The binder covered a surface of the EDD domain protein (DegV family, from Bacillaceae) that ran from a partly hydrophobic patch on the helices to a more polar area of neighbouring strands and loops.

Target sequence: MTKKIAWVTDSTATFTKDEQQWLTDNHVYVIPLTVIFGEEQFREGIEITTEEFYKKMSESNVSPSTSQPTLGDFIELYTHLKEHYDEAVAIHVSGELSGTYSTSVQAADMVGFPIHSFDSWIGSFPLKMIVKTGIELYKRGIDIPDILIHLTNLRDKCKLMLLPASLEQLRKSGRVSNFGSFIGNLLQIKPILSFKEGKVHMIEKVRSYSKAENTIIDKFHQSFETGILEEVAVLYAGEKSVADKVVQRMKDKYQELKIEIVPLIPVAGVHTGIGTVGLAWIEK

Starting minibinder, 65 residues: MDFRNYREVALLKFKLPDGRTVYIVVYKRRGGSSSDRDVDLAVVVYTKDPKTGKLTKQVFYVRVR

Backbone model:
């Protein structure tokens, strides 16, 4: 009588060990991306934590890369889900950042399991919040088509801004949509990156790290004055201390604000480098 | 099959005269083979039954020299 629904996301949603019971209770399945150091491969969140990834990246002579879950991995998951659930909602990291979303859609078609696939246009903390919101709406009795409309509106309000540590590696990655306009001169520029419609854009250039930090905090403040959902995440690549200055400034300015300190997902960190800092939040 | 060590490099889809849909997924093994020229592939064939929708799998390991 009542349809039984599974929820699918990927390891870029940054669900923690403390959240594992919540995932189980809500029928949430997290498929891992793979991090690669030469001939070594590790399933993110299963065989290597994000903190362990950055420690290994800092100590390794081999530049790491990431790989989306394979078609086979998705087919195995979706075949299992088909035997236990009537349908699923799959919410994934931006299709512009990773092939995970498109591979998920392809596997769903092959298996013939009713899966409602949603490109979140983002990753990290905002992706986790999109998943949680979808589940909360479902628990309130809202049907899947209306949930997807709500999530579409929500994803337009997700903000994620990064101060990359390595401009050259970021340039070579091809992940920044408007980077070509700056190919001639990289003299001590501290770019500020943002997500828009799933793509990464350079939104400003400044010449000092301190000014870059001021800029992202000012942009957060603009959102804060009009309203944000509950909390902000401070993102860091490397040791947690990379975030210390931004965290302290946010605490000093916003004494009542809930601040999460979240390691930057490897799919981004391999391109932006150790020392990257950022902010992620959701506007009301 | 353990897909951890493989990267997808090709997918083909077609129908057989009896209505079954066939998907051929070609994976290339990461890292080197025993020689620089050798490439190790896993060729995975999925066959979908048109009546039941059931997907069956066959795996073939191929070395290209």
């Amino acid at each position: 009588m009542t349809k039984k629904i599974a929820w699918v996301t990927d390891s870029t949603a940054t669900f923690t060990k403390d959240e594992q019971q919540w995932l189980t209770d809500n029928h949430v399945y997290v498929i891992p991306l793979t991090v690669i150091f030469g001939e070594e491969q590790f399933r993110e969140g299963i065989e290597i934590t994000t903190e362990e990834f950055y420690k290994k990246m800092s100590e390794s002579n081999v530049s790491p890369s990431t790989s989306q879950p394979t078609l086979g991995d998705f087919i195995e998951l979706y075949t299992h889900l088909k035997e236990h659930y009537d349908e699923a909602v799959a919410i994934h990291v931006s299709g512009e950042l990773s092939g995970t979303y498109s591979t998920s859609v392809q596997a769903a078609d092959m298996v013939g399991f009713p899966i409602h696939s949603f490109d979140s246009w983002i990753g990290s903390f905002p992706l986790k919040m999109i998943v949680k919101t979808g589940i909360e709406l479902y628990k309130r009795g809202i049907d899947i088509p209306d949930i997807l409309i709500h999530l579409t509106n929500l994803r337009d309000k997700c903000k994620l801004m990064l101060l990359p540590a390595s401009l050259e590696q970021l340039r070579k990655s091809g992940r920044v949509s408007n980077f070509g306009s700056f190919i001639g001169n990289l003299l001590q520029i501290k770019p500020i990156l943002s997500f828009k419609e799933g793509k990464v854009h350079m939104i400003e250039k400044v010449r000092s790290y301190s000014k870059a930090e001021n800029t992202i905090i000012d942009k957060f403040h603009q959102s804060f004055e009009t309203g944000i959902l509950e909390e902000v995440a401070v993102l860091y690549a490397g040791e947690k201390s990379v975030a210390d200055k931004v965290v302290q400034r946010m605490k000093d300015k916003y004494q009542e604000l809930k601040i999460e300190i979240v390691p930057l997902i490897p799919v981004a960190g391999v391109h932006t480098g150790i020392g990257t800092v950022g902010l992620a939040w959701i506007e009301k | 099959m353990d897909f951890r060590n493989y990267r997808e490099v090709a997918l083909l889809k077609f129908k057989l005269p009896d209505g079954r849909t066939v998907y051929i997924v070609v994976y290339k093994r990461r890292g080197g083979s025993s020689s620089d020229r050798d490439v190790d592939l896993a060729v995975v064939v999925y066959t979908k039954d048109p009546k039941t929708g059931k997907l069956t799998k066959q795996v073939f390991y191929v070395r290209v020299r």

All structures and changes in binding described here were computed, and none was measured. Each variant was made from and compared with the parent sequence, the best design up to that point.

## Position 55

Mutating binder Leu55 to Tyr decreased predicted affinity, and the parent sequence was kept. Leu55, on the fourth strand, had rested against target Val111. The variant could not be placed reliably, so a poor fit of the larger, more polar ring is only an inference.

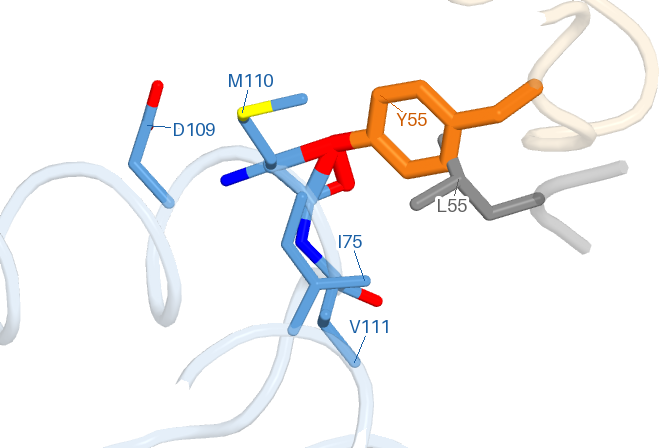
Leu55 to Tyr, with the old side chain in gray, the new one in orange, and target Ile75, Asp109, Met110 and Val111 in blue. The close-ups each come from a single predicted structure, whose polar contacts are dashed; some don't hold up in repeat predictions, and the text doesn't count them.

## Positions 3 and 23

Phe3 to Thr with Tyr23 to Ile weakened the modelled interaction, and both were discarded. Loop residue Phe3 had lain against target Thr70 and Gly72, and second-strand Tyr23 against target Met110. No dependable binding arrangement emerged. Losing either broad aromatic surface could have been responsible.

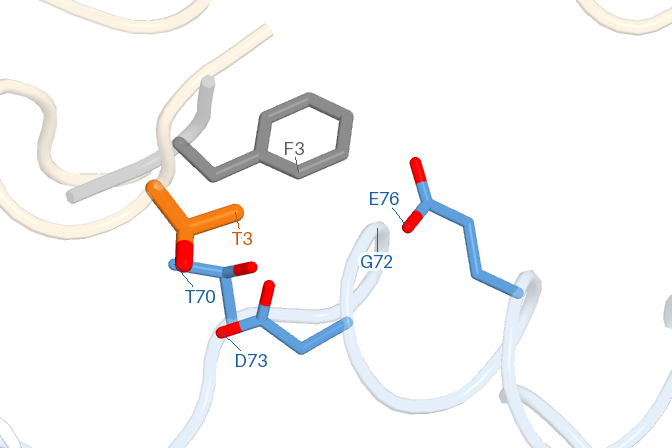
Phe3 to Thr, overlaid on the parent's pose, near target Thr70, Gly72, Asp73 and Glu76.

## Position 30

Predicted affinity fell on changing Arg30 to Phe, so arginine stayed. This loop residue had contacted target Ile36 and hydrogen-bonded to target Ser67. Phenylalanine cannot form that bond, a possible explanation, although the variant's placement was uncertain.

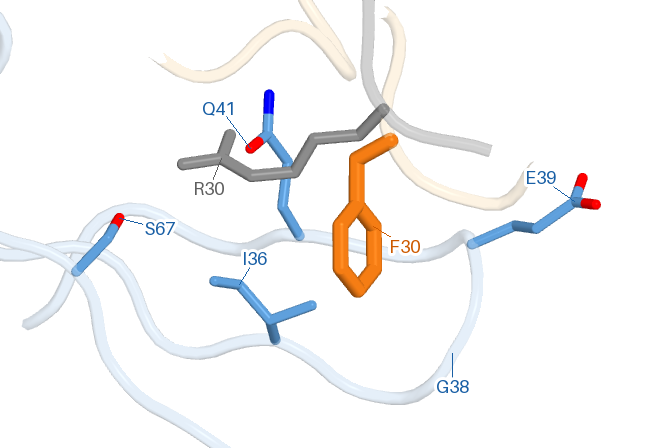
Arg30 to Phe beside target Ile36, Glu39, Gln41 and Ser67.

## Position 3

Phe3 to Tyr strengthened the modelled interaction and entered the parent sequence. The ring kept its contacts with target Thr70 and Gly72 and also reached Asp73. The added hydroxyl probably suited this polar start of a helix while preserving aromatic packing.

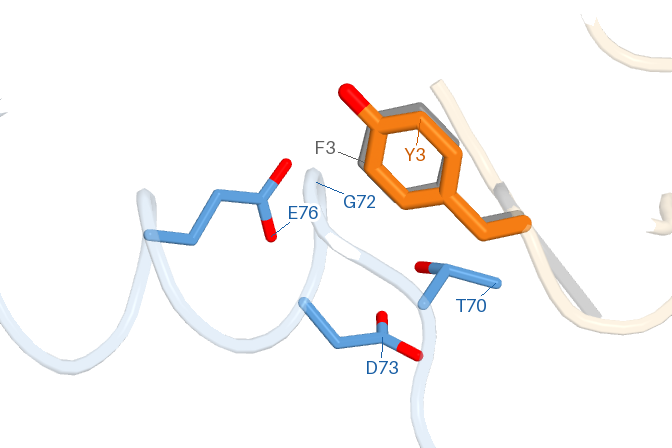
Phe3 to Tyr beside target Thr70, Gly72, Asp73 and Glu76.

## Positions 4 and 48

Combining Arg4 to Gln with Lys48 to Phe sharply decreased predicted affinity, and neither was retained. Loop residue Arg4 had contacted target Gln41 and formed a salt bridge with Glu47. Third-strand Lys48 had hydrogen-bonded to the target backbone at Asp109 and Met110, which a phenyl ring cannot do. The new complex was too uncertain to interpret, and this variant could not separate the two effects.

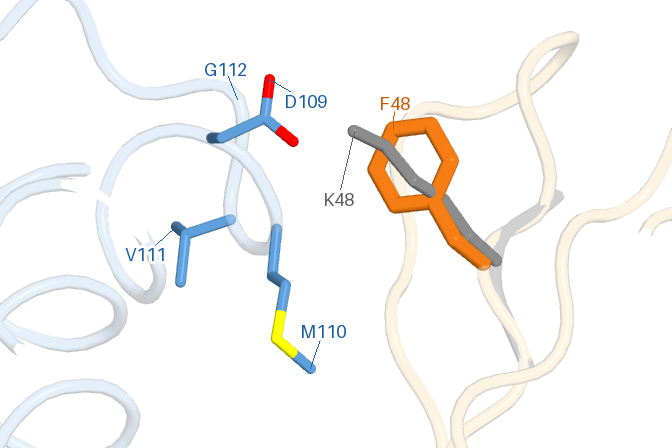
Lys48 to Phe, superimposed on the parent's pose, near target Asp109, Met110, Val111 and Gly112.

## Position 4

Arg4 to Ser left predicted affinity about the same and was not adopted. Serine only grazed target Thr34, Gln41 and Arg43. It gave up the salt bridge to target Glu47 but also removed a positive charge near Arg43, and these effects may have cancelled.

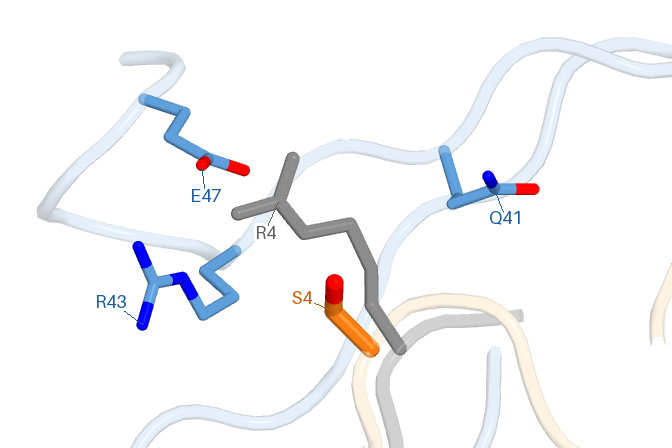
Arg4 to Ser with target Gln41, Arg43 and Glu47.

## Position 46

The modelled interaction became much weaker with Tyr46 to Ile, which was dropped. From the third strand, tyrosine had spanned target Ile75 and Met110. The variant had no trustworthy placement, but the result suggested that a shorter, branched hydrophobic side chain could not replace the ring's reach.

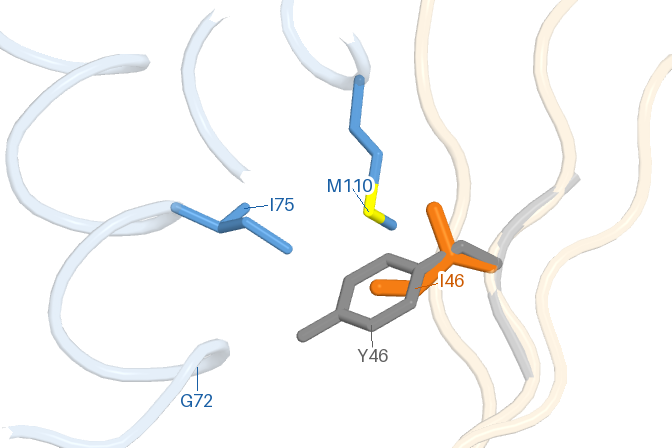
Tyr46 to Ile, laid onto the parent's pose, with target Gly72, Ile75 and Met110.

## Position 55 again

Leu55 to Arg caused a large decrease in predicted affinity, and leucine was kept. In the parent, it touched target Met110 and Val111, whereas the variant could not be positioned with confidence. Together with the tyrosine result, this suggested that the site preferred a compact, nonpolar side chain.

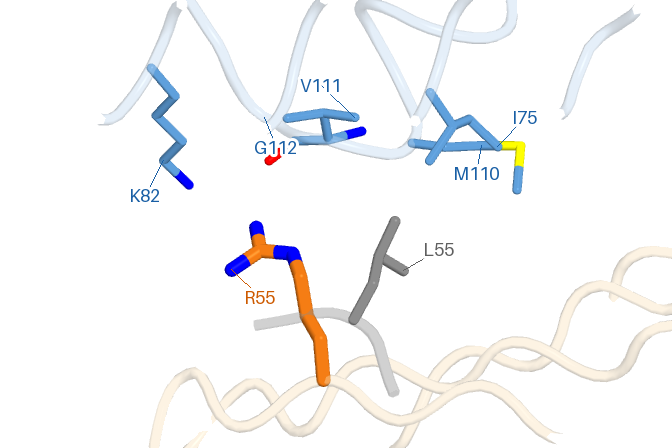
Leu55 to Arg, overlaid on the parent's pose, near target Ile75, Lys82, Met110 and Val111.

## Position 11

Predicted affinity increased with Leu11 to Phe, which was carried forward. Leucine, on the first strand, had contacted target Gln106. Phenylalanine kept that contact and extended to target Leu71 and Met110, probably covering the hydrophobic helical surface more fully.

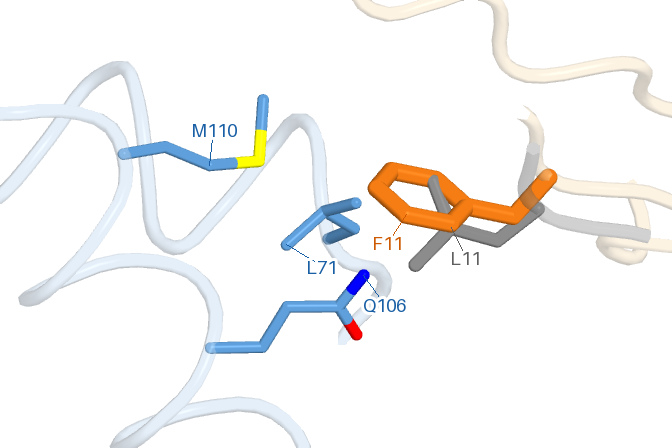
Leu11 to Phe with target Leu71, Gln106 and Met110.

## Position 8

Glu8 to Gln made the modelled interaction far weaker and was rejected. Both side chains, on the first strand, merely brushed target Leu71. The mutation removed a negative charge with little change in shape, but the contacts did not explain the loss.

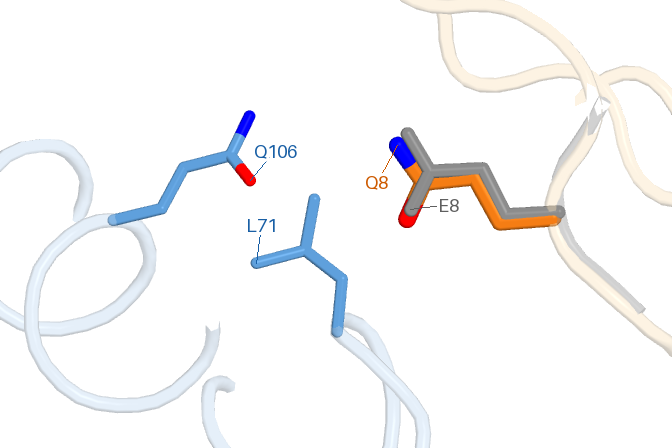
Glu8 to Gln near target Leu71 and Gln106.

## Position 5

Changing Asn5 to Lys made no appreciable difference to predicted affinity, and the parent sequence stood. Either loop residue made only glancing contact with target Gln41, so the added length and charge apparently found little to engage.

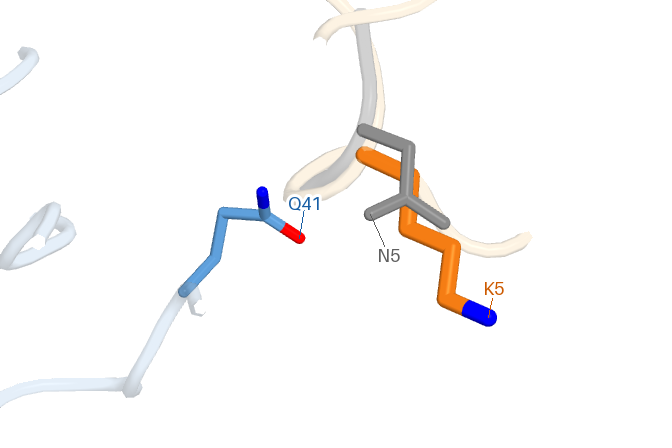
Asn5 to Lys beside target Gln41.

## Positions 4, 5 and 36

Together, Arg4 to Ser, Asn5 to Lys and Asp36 to Lys strengthened the modelled interaction, and all three joined the parent sequence. Ser4 lost arginine's contacts with target Gln41 and Glu47 but settled against Arg43 without a like charge. Lys5 now lay against target Gln41. Loop position 36 had no stable target contact before or after. The first two mutations had been neutral separately, so the gain may have come from their combination, the charge reversal at position 36, or both.

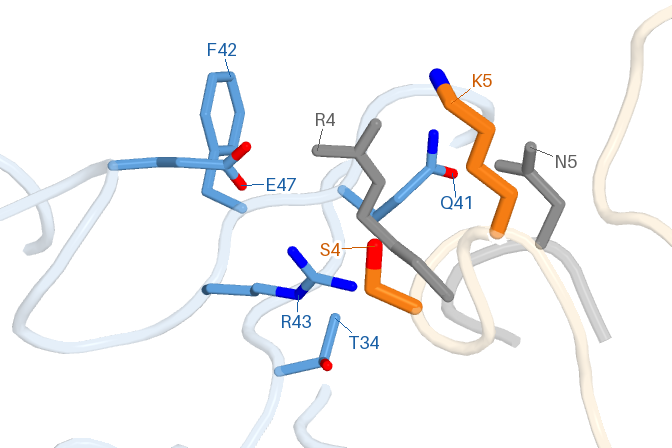
Arg4 to Ser and Asn5 to Lys with target Thr34, Gln41, Phe42, Arg43 and Glu47.

## Position 7

Predicted affinity was essentially unchanged by Arg7 to Glu, which was not kept. Neither residue made lasting contact with the target from this first-strand position, consistent with its tolerance of a reversed charge.

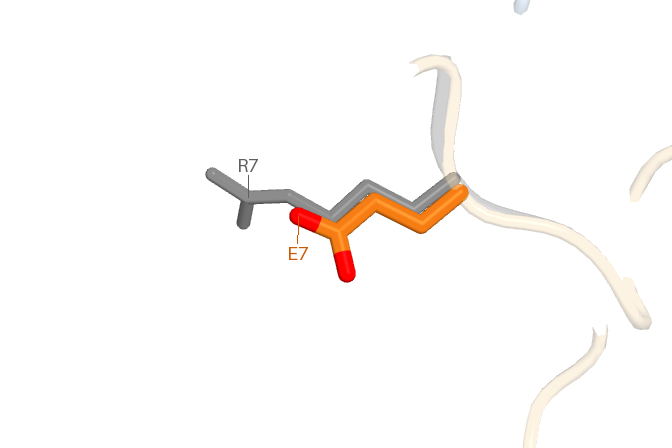
Arg7 to Glu, with no target residue close enough to be drawn.

## Positions 2 and 4

Asp2 to Glu with Ser4 to Tyr increased predicted affinity, and the variant became the parent sequence. Tyr4 kept serine's contact with target Arg43 and added Gln41. In the same loop, Asp2 had formed a salt bridge with Arg43, whereas Glu2 had no steady partner. Elsewhere, binder Tyr27 lost contact with target Thr70, and binder Arg30 lost its hydrogen bond to target Ser67. The ring's broader packing may have outweighed these losses, although neither mutation was tested alone.

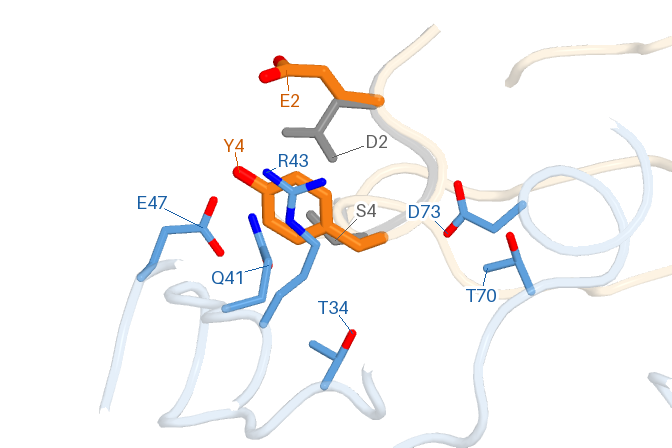
Ser4 to Tyr and Asp2 to Glu near target Gln41, Arg43, Glu47 and Thr70.

## Positions 1 and 4

With Met1 to Phe and Tyr4 to Ser, the modelled interaction weakened greatly, and the parent sequence was retained. Met1 had lightly touched target Glu76, while Phe1 found no stable contact. Ser4 met target Thr34 instead of Gln41 and Arg43. Restored contacts from binder Phe11, Tyr27 and Arg30 to target Gln106, Thr70 and Ser67, respectively, did not compensate. Removing the tyrosine ring was a plausible cause, but Phe1 may also have contributed.

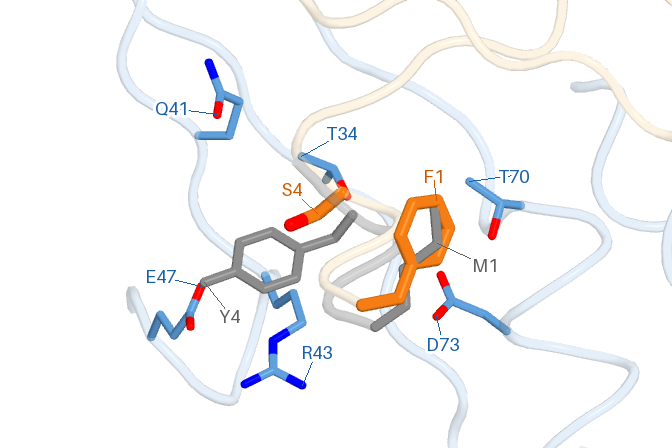
Tyr4 to Ser and Met1 to Phe near target Thr34, Gln41, Arg43 and Thr70.

## The resulting design

The best design carried Asp2 to Glu, Phe3 to Tyr, Arg4 to Tyr, Asn5 to Lys, Leu11 to Phe and Asp36 to Lys. Its interface was confidently modelled, and its predicted affinity was far higher than at the start.

Final sequence: MEYYKYREVAFLKFKLPDGRTVYIVVYKRRGGSSSKRDVDLAVVVYTKDPKTGKLTKQVFYVRVR

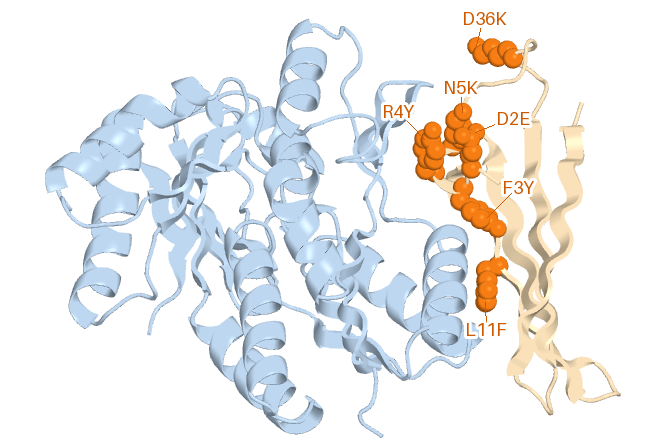
The final complex, with the target in pale blue, the binder in pale orange and side chains that differ from the start as orange spheres.

The predictions favored aromatic binder residues over the target's helices and adjoining loop: Tyr3 against Thr70, Gly72, Asp73 and Glu76, Phe11 against Leu71, and Tyr46 across Ile75 and Met110. Beside them, compact, nonpolar Leu55 suited target Met110 and Val111, while arginine was preferred to phenylalanine at position 30, by target Ile36.

Support for binder Tyr4 on target Gln41 and Arg43, Lys5 on Gln41, and Tyr23 on Met110 came only from combined mutations. The same held for Lys48 as a hydrogen-bond donor to the target backbone at Asp109 and Met110. Binder Tyr27 bonded to the backbone of target Gly72, and binder Lys57 paired with target Glu76, but neither was varied.

The predictions argued against replacing the interface rings with smaller side chains, placing bulky polar or charged residues at position 55, substituting phenylalanine for Arg30 or possibly Lys48, and changing Glu8 to Gln, despite its slight contact with the target.